The target was an Ig-like SoxY domain-containing protein from Hydrogenimonas.

Target sequence: MERRKFIQGITAATIAAPLIPQLLGNRLYAEDEDEIPEELPYEELYKDIVGDEEVKDGQSVMELNIPKQPSSGAAVPIEVTVNLPMEKDNFVTAIYVLTTKNKINHVITANYTPDNGIAYLFVNAKLATKQDVVIIAETNNGEFYKASQYVRAPLGGCG

Starting minibinder sequence: QAELDDGKSLDFEIQGRPFSVTYPAESFEPDPERNAYRLDFRIKVGDDVFDIGIARIARRRRQ

A model of the two together, with the target as the first chain:
């Protein structure tokens, strides 16, 4: 799968502030965003994340708080708690938030260590239309859990 | 543990782009509902703005 190179972790430490140098580059790198895939179908993104591994039902271990009928799709709040252990040898390493009918269906990947003690994530997402939002949790033991929720976001036609 | 409170960084990918945020421990605010501390921050990717929240539990509860 050659697509892993488009979603790779590059750690850049910054002091006490969100990504200020990268914000300066945002304007200049609008064309650089064109070098990143402009469309990534959900199925390809899902396959890139989980590969051939078994994916367990996450509904019993995930608490999702997402508006079922948001008034706008521009910034839909997504709140997730993954009720799995956060212990030194058994912890959630990542939470993935995906959309299913946007042009770019990767919203965020957040990484965790046992020091977090709780696998919690809040993020807002743009939803272009009514669609499923998919949450995947990964553990340090190579396990994947999945839950989803249908969100009746209005058709966002703008832009 | 002071090491756990200082110099920590969080790694993210947002719309396929990597980001890293380093924070001082005092940036987390109490979240009583989860018996935890929460860090909220904002990242701009192109014209889009992402509000992000991460939590950690309190390790030292001395009464």
């Amino acid at each position: 799968m050659e697509r892993r190179k488009f979603i790779q972790g590059i750690t850049a430490a910054t002091i006490a502030a969100p990504l200020i140098p990268q914000l300066l580059g945002n304007r200049l790198y609008a064309e650089d965003e064109d070098e990143i895939p402009e469309e990534l179908p959900y199925e390809e993104l899902y396959k890139d994340i989980v590969g051939d591994e078994e994916v367990k039902d996450g509904q019993s271990v995930m608490e999702l708080n997402i508006p079922k009928q948001p008034s706008s799709g521009a910034a839909v709040p997504i709140e997730v708690t993954v009720n799995l252990p956060m212990e030194k040898d058994n912890f959630v390493t990542a939470i993935y938030v995906l959309t299913t009918k946007n042009k770019i269906n990767h919203v965020i990947t957040a990484n965790y260590t046992p020091d977090n003690g709780i696998a919690y994530l809040f993020v807002n997402a743009k939803l272009a239309t009514k669609q499923d939002v998919v949450i995947i949790a990964e553990t340090n033991n190579g396990e994947f859990y999945k839950a989803s929720q249908y969100v009746r976001a209005p058709l966002g036609g703008c832009g | 543990q002071a090491e756990l409170d200082d110099g920590k960084s969080l790694d993210f990918e947002i719309q396929g782009r990597p980001f890293s945020v380093t924070y001082p421990a005092e940036s987390f605010e109490p979240d009583p509902e989860r018996n935890a501390y929460r860090l909220d921050f904002r990242i701009k990717v192109g014209d889009d703005v992402f509000d992000i929240g991460i939590a950690r539990i309190a390790r030292r509860r001395r009464q």

Nothing was tested at the bench; all structures and effects on binding were computed.

In trial 1, the binder carrying Lys8→Arg, Arg38→Lys and Ile57→Thr was predicted to bind about as well as the incumbent, the starting design, which was retained. Lys38 preserved the hydrogen bond and packing with target Tyr120, and Thr57 still met target Asn116, Gly117 and Ile118. Arg8 lost the salt bridge to target Asp115, suggesting that this ion pair was dispensable.

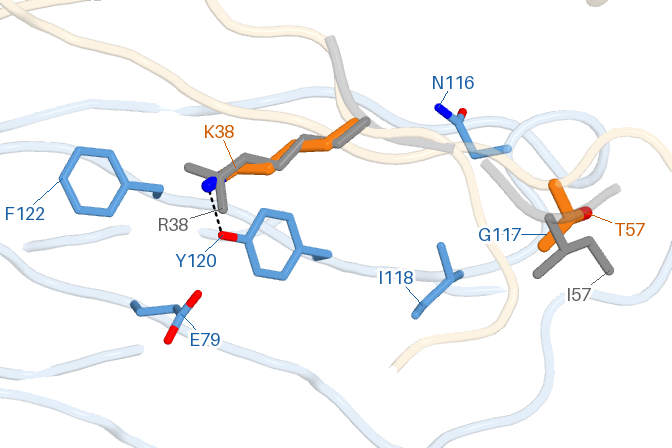
Ile57→Thr and Arg38→Lys near target Asn116, Ile118 and Tyr120, with old side chains gray, new ones orange and target residues blue. Throughout, dashed lines are the polar contacts of just the one model drawn; the description keeps to bonds found in a majority of the models.

When Gln15→Val and Asp48→Glu were made in trial 2, predicted binding fell sharply. Gln15 had packed against target Ile104 and paired its backbone with Val107, while Asp48 had formed a salt bridge with target Lys126. The variant could not be placed reliably on the target, leaving the responsible mutation unidentified.

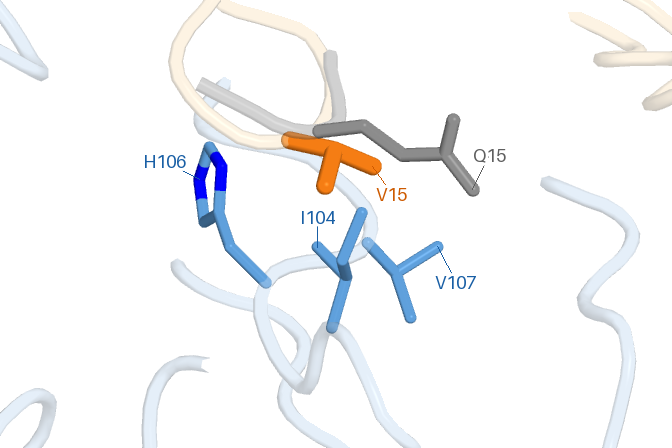
Gln15→Val, overlaid on the incumbent's pose, near target Ile104, His106 and Val107.

The effect of Val21→Tyr and Ile54→Leu in trial 3 was to reduce predicted binding. Tyr21 found a new contact with target Ile15, but Leu54 only grazed target Tyr112, against which isoleucine had packed. As the binder shifted, its Phe12 left target Ile108 and Ala110, and its Asp5 approached the like-charged target Asp115. Poorer hydrophobic packing may have outweighed the new contact.

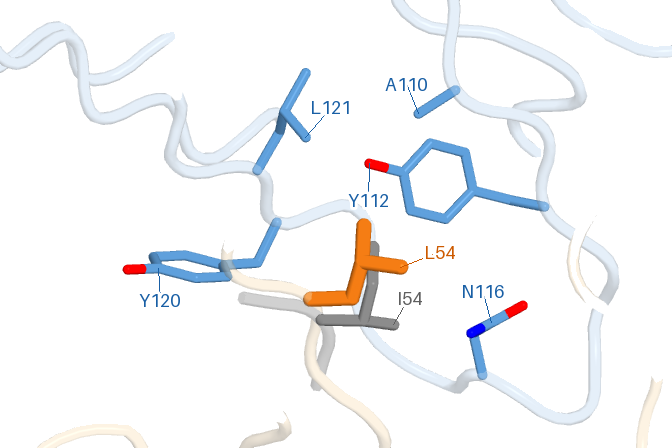
Ile54→Leu among target Ala110, Tyr112, Tyr120 and Leu121.

Once Glu13→Asp, Ser20→Pro and Ile57→Gly were in the sequence, in trial 4, computed affinity was lower. Asp13 kept the backbone bond to target Thr109 and added packing with His106. Gly57 still bonded to target Asn116 but had no side chain to cover Gly117 and Ile118. Binder position 20 made no lasting target contact either way, although proline, lacking an amide hydrogen, could have disturbed its strand.

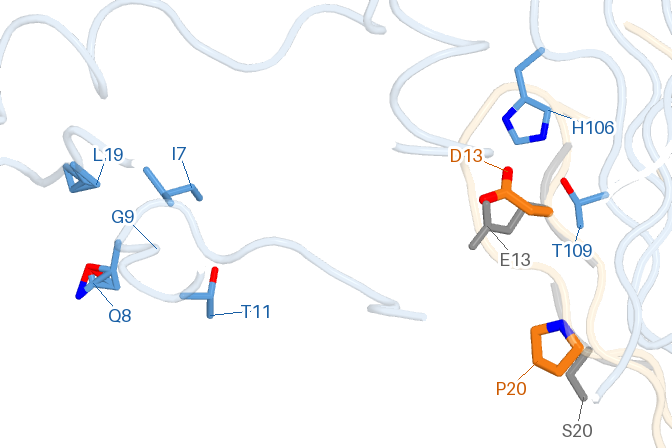
Glu13→Asp and Ser20→Pro with target Leu19, His106 and Thr109.

For Asp11→Gly, Glu13→Asp and Phe50→His, in trial 5, the predicted consequence was a large loss in complex formation. The binder's backbone bonds to target Asn111 and Thr109 survived, and His50, like phenylalanine, made only glancing contact. These contacts did not explain the loss. A flexible glycine in one strand and a more polar ring in another may have weakened the binder's fold.

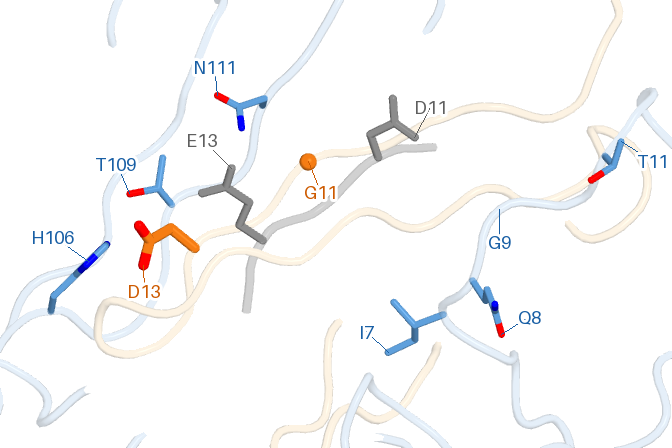
Glu13→Asp and Asp11→Gly with target His106, Thr109 and Asn111.

In trial 6, Ile14→Ser, Arg34→Asn and Gly46→Asn appeared to impair modelled binding severely, and no dependable complex emerged. Ile14 had packed against target Ile108, a nonpolar surface poorly suited to serine. Arg34 had rested on target Tyr120 and formed a salt bridge with Glu79, which neutral asparagine could not reproduce. Gly46 had no persistent target contact. Any of these changes could have contributed.

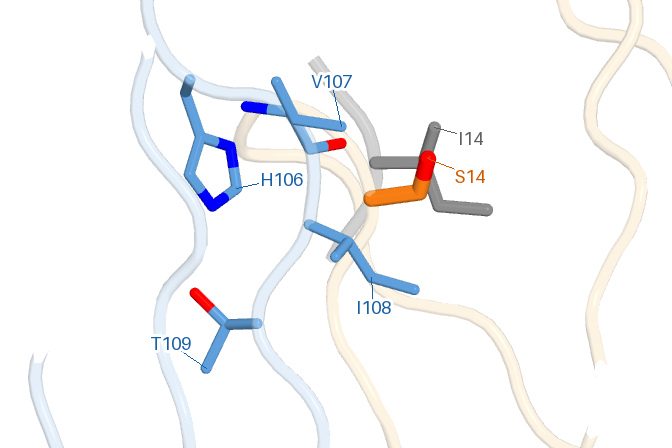
Ile14→Ser, overlaid on the incumbent's pose, near target Val107, Ile108 and Thr109.

Carrying Glu13→Lys, Gly46→Ala and Val49→His, the binder of trial 7 was expected to bind much like the incumbent, and did not replace it. Lys13 and His49 maintained the hydrogen bonds to target Thr109 and Asn124, respectively, and Ala46 stayed clear of the target. Those bonds used the binder's backbone, which probably explained why even a charge reversal was tolerated.

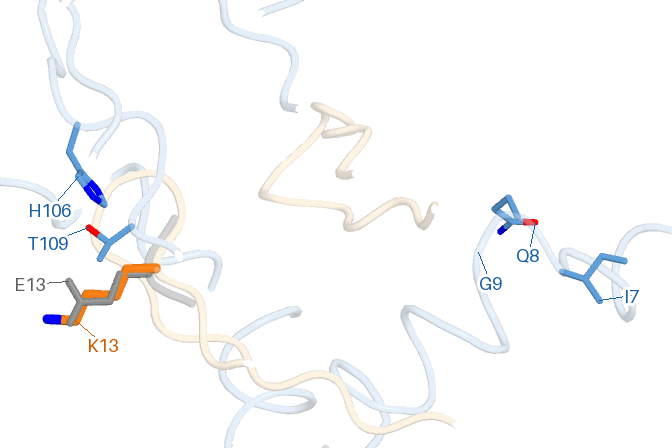
Glu13→Lys near target His106 and Thr109.

When Ile14→Val, Arg56→Tyr and Ile57→Leu were made in trial 8, predicted binding went up, and this variant became the incumbent. Val14 preserved the nonpolar contact with target Ile108. Tyr56 packed against target Asp115 as well as Asn116, where arginine had packed only against the latter. Leu57 kept the backbone bond to target Asn116 and the packing on Gly117, but lost Ile118. The broad aromatic face of Tyr56 was a plausible source of the gain, though no variant isolated it.

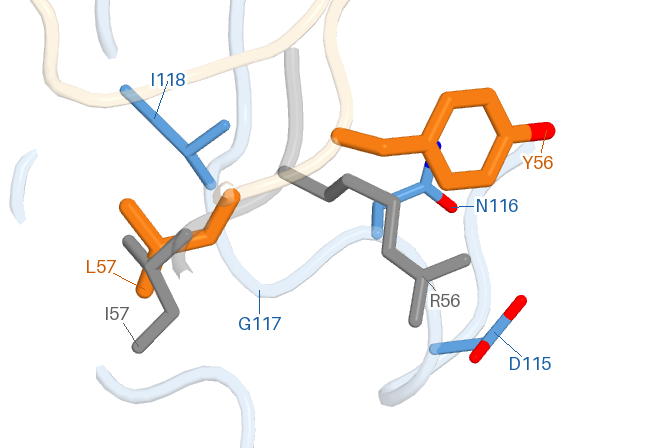
Ile57→Leu and Arg56→Tyr beside target Asp115, Asn116, Gly117 and Ile118.

What Glu13→Asp, Pro18→Leu and Phe19→Leu did in trial 9 was to cut predicted binding drastically, leaving the binder's placement uncertain. Glu13 had paired with target Thr109 through its backbone, whereas neither Pro18 nor Phe19 had held a stable target contact. The cause may have lain within the binder, whose first hairpin could have depended on the rigid proline or the aromatic ring.

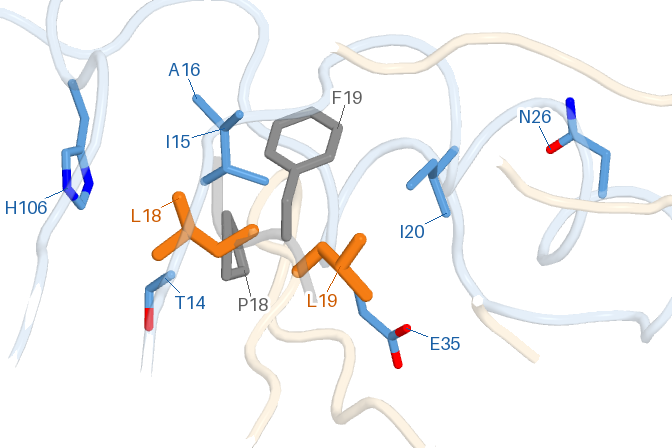
Pro18→Leu and Phe19→Leu with target Ile15, Ile20, Glu35 and His106.

With Lys8→Glu, Glu13→Asp and Gln15→Met in the sequence, in trial 10, computed affinity was far lower. Glu8 put a negative charge beside target Asp115, replacing a salt bridge with likely repulsion. Asp13 again touched target His106. Met15 packed against target Pro37 and Ile104, but binder residues 15 and 16 lost their backbone bonds to His106, and binder Arg17 left target Ile36. Both the charge clash and the loosened loop could have mattered.

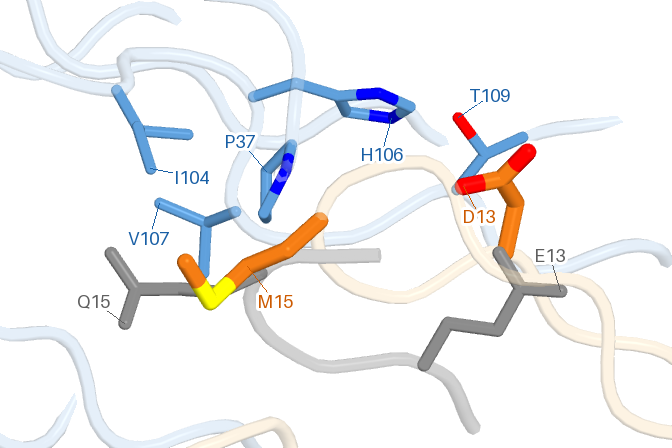
Gln15→Met and Glu13→Asp near target Pro37, Ile104, His106 and Thr109.

For Gln15→Phe and Asp48→Ala, in trial 11, the computed consequence was a loss of binding. Phe15 retained the contacts with target Ile104 and Val107 but, like methionine, gave up the backbone bond to His106. Ala48 lost what had become a marginal contact with target Lys126, and binder Ala55 no longer bonded to target Asn116. A larger hydrophobic side chain thus seemed to offer no advantage at binder position 15.

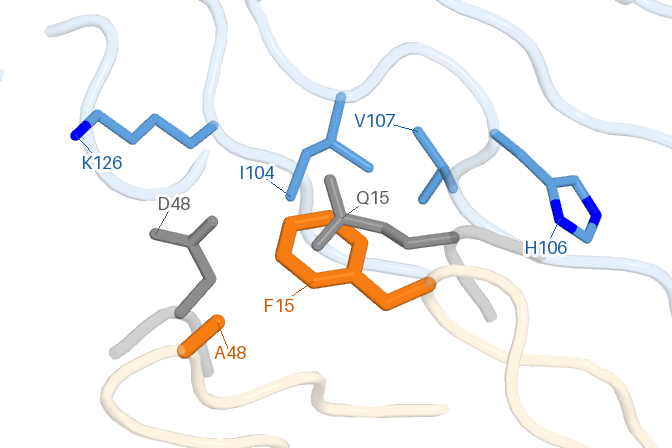
Gln15→Phe and Asp48→Ala with target Ile104, His106, Val107 and Lys126.

In trial 12, Phe12→His and Pro18→Asp appeared to weaken predicted binding greatly, and no trustworthy pose was obtained. In the incumbent, Phe12 only brushed target Thr109, Ala110 and Asn111, and Pro18 had no consistent partner on the target. So little direct contact was at stake that a disturbance of the binder's own structure seemed the likelier explanation.

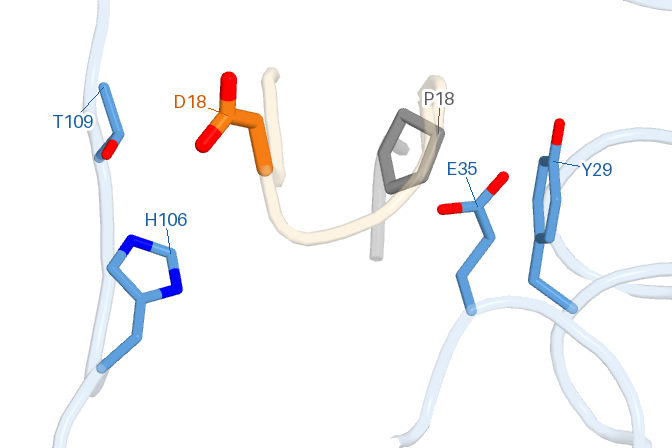
Pro18→Asp, overlaid on the incumbent's pose, with target Tyr29, Glu35 and His106.

Carrying Glu13→Ser, Phe19→Tyr and Gly53→Tyr, the binder of trial 13 was predicted to bind about as well as the incumbent, which stayed in place. Ser13 kept the backbone bond to target Thr109, and Tyr19 remained without a firm contact. Tyr53 preserved backbone pairing with target Phe122 and added packing against it. Any benefit may have been offset elsewhere, since binder Asp11 lost a hydrogen bond to target Asn111 and binder Arg38 lost its bond to target Tyr120.

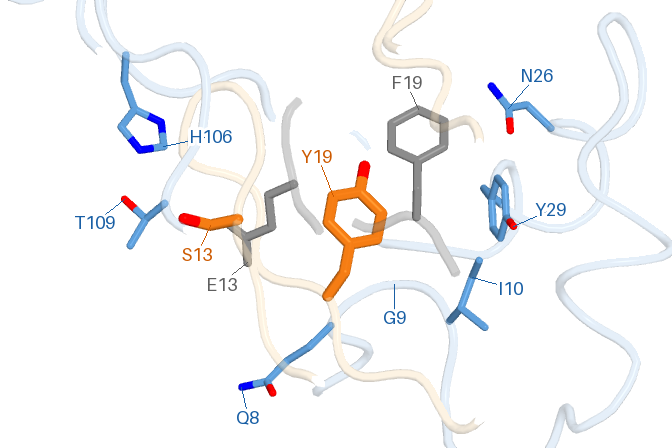
Glu13→Ser and Phe19→Tyr with target Asn26, Tyr29, His106 and Thr109.

When Phe12→Leu, Glu13→Gln and Phe50→Leu were made in trial 14, modelled binding dropped steeply. The contacts did not account for this: Leu12 and Leu50 packed against target Ala110 and Val123, which the phenylalanines had only skimmed, and Gln13 still bonded to target Thr109. Together with trials 5 and 12, the result suggested a structural role for the binder's aromatic rings.

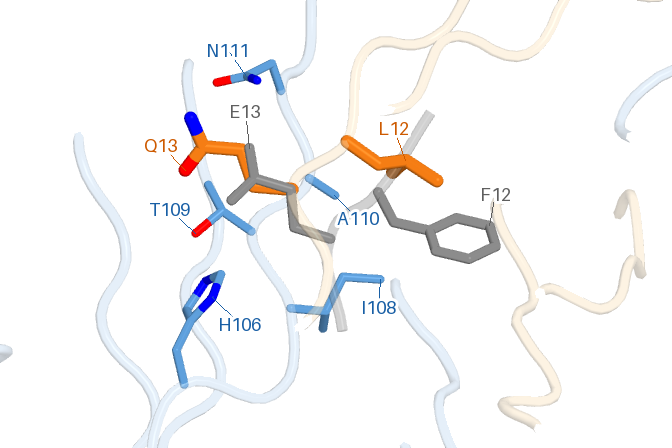
Glu13→Gln and Phe12→Leu beside target Ile108, Thr109 and Ala110.

The effect of Gly53→Ile and Ala55→Thr in trial 15 was to reduce predicted binding greatly. The binder adopted a different pose, losing the backbone bonds from positions 53 and 55 to target Phe122 and Asn116, along with Ala55's packing on target Tyr120. Because tyrosine had been accommodated at position 53, size alone was an unlikely cause. Isoleucine's branching near the backbone, or threonine's hydroxyl beside an aromatic surface, may have been unfavorable.

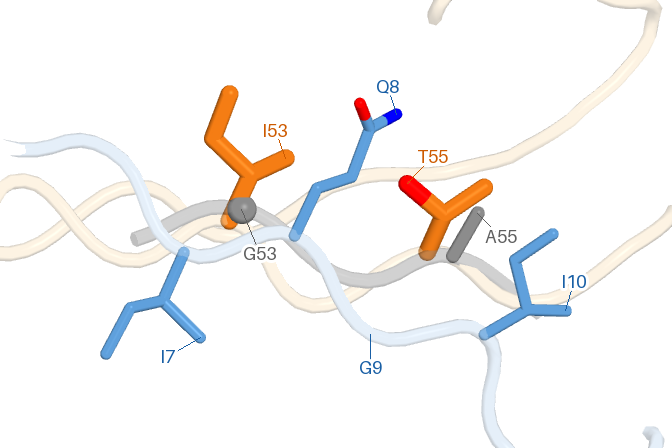
Gly53→Ile and Ala55→Thr near target Ile7, Gln8, Gly9 and Ile10, with the incumbent overlaid on the variant's pose.

Once Asp48→Ser and Arg60→Gln were in the sequence, in trial 16, expected affinity was lower. Ser48 lost aspartate's faint contact with target Lys126, while Gln60 grazed target Asp115, with which arginine had made no lasting contact. Such small changes explained little, although each mutation removed a charge that may have attracted its target neighbor from a distance.

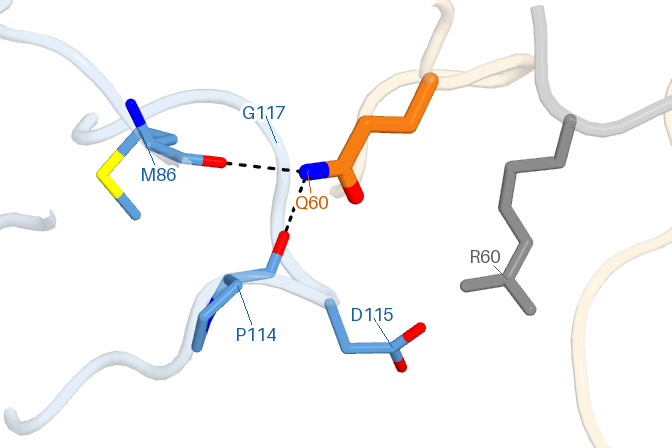
Arg60→Gln near target Pro114, Asp115 and Gly117, with the incumbent overlaid on the variant's pose.

For Gln15→Phe and Arg17→Trp, in trial 17, the predicted consequence was a large loss. Gln15 had engaged target Ile104, His106 and Val107, and Arg17 had lain against target Tyr29, Glu35 and Ile36. In the variant the binder sat differently, with Phe15 on target Ile7 and Trp17 on target Asp115 and Asn116. Phe15 had not displaced the binder this way in trial 11, hinting that the bulky, uncharged tryptophan contributed.

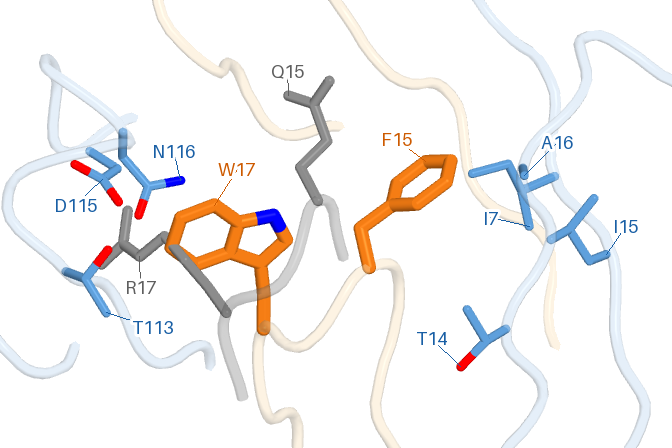
Arg17→Trp and Gln15→Phe near target Ile7, Asp115 and Asn116, with the incumbent overlaid on the variant's pose.

In trial 18, Tyr23→Phe and Ala55→Val appeared to improve predicted binding, and the variant became the incumbent. Phe23, lacking the hydroxyl, packed against target Leu23, where tyrosine had made no sustained contact. Val55 kept the backbone bond to target Asn116 and extended its packing from Tyr120 to Ile118. Added nonpolar contact, from either mutation or both, presumably outweighed the loss of binder Arg34's salt bridge to target Glu79 and of the packing of binder Arg17 and Tyr56 on target Ile36 and Asp115, respectively. Valine's fit also argued against branching at position 55 as the problem in trial 15.

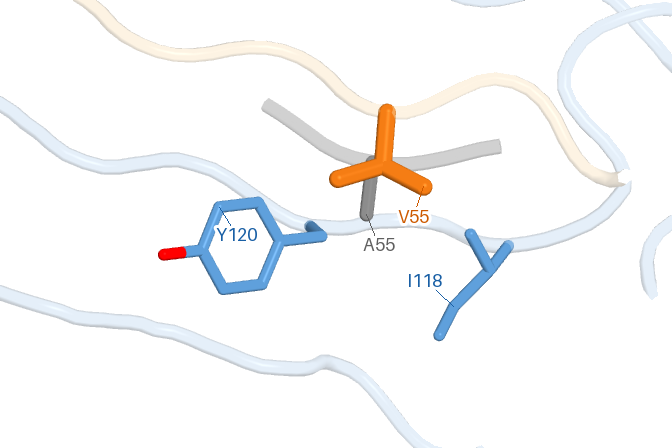
Ala55→Val beside target Ile118 and Tyr120.

This last incumbent was the best design overall. It carried Ile14→Val, Tyr23→Phe, Ala55→Val, Arg56→Tyr and Ile57→Leu, had a confidently modelled interface, and was predicted to bind far better than the starting design.

Final sequence: QAELDDGKSLDFEVQGRPFSVTFPAESFEPDPERNAYRLDFRIKVGDDVFDIGIVYLARRRRQ

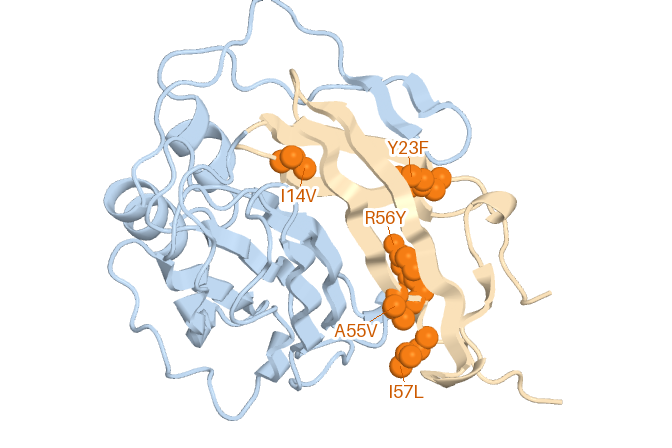
The final complex, with the target pale blue, the binder pale orange and side chains differing from the start as orange spheres.

The predictions favored a binder that paired its backbone with the target along two stretches: binder residues 11–16 with target His106–Asn111, and binder residues 49–57 with target Asn116–Asn124. In the final model, binder strands around positions 18–23 and 40–44 also engaged target Pro18–Ala30, although those contacts were little tested.

The favored side chains were aliphatic at binder positions 14 and 52 against target Ile108, isoleucine at 54 against target Tyr112, and valine at 55 and leucine at 57 over target Ile118. Tyrosine at 56 lay on target Asn116, phenylalanine at 23 on target Leu23, and a long basic residue at 38 suited target Tyr120. Positions 13 and 49, which bonded through the backbone, accepted quite different side chains, though every variant containing Asp13 fared worse.

The predictions also favored keeping the binder's Gln15, Arg17, Pro18, Asp48, Phe12 and Phe50. They argued against an acidic residue facing target Asp115, a polar one at 14, glycine at 57, and the combination of Ile53 and Thr55. Because mutations were always tried in groups, each of these preferences remained an inference.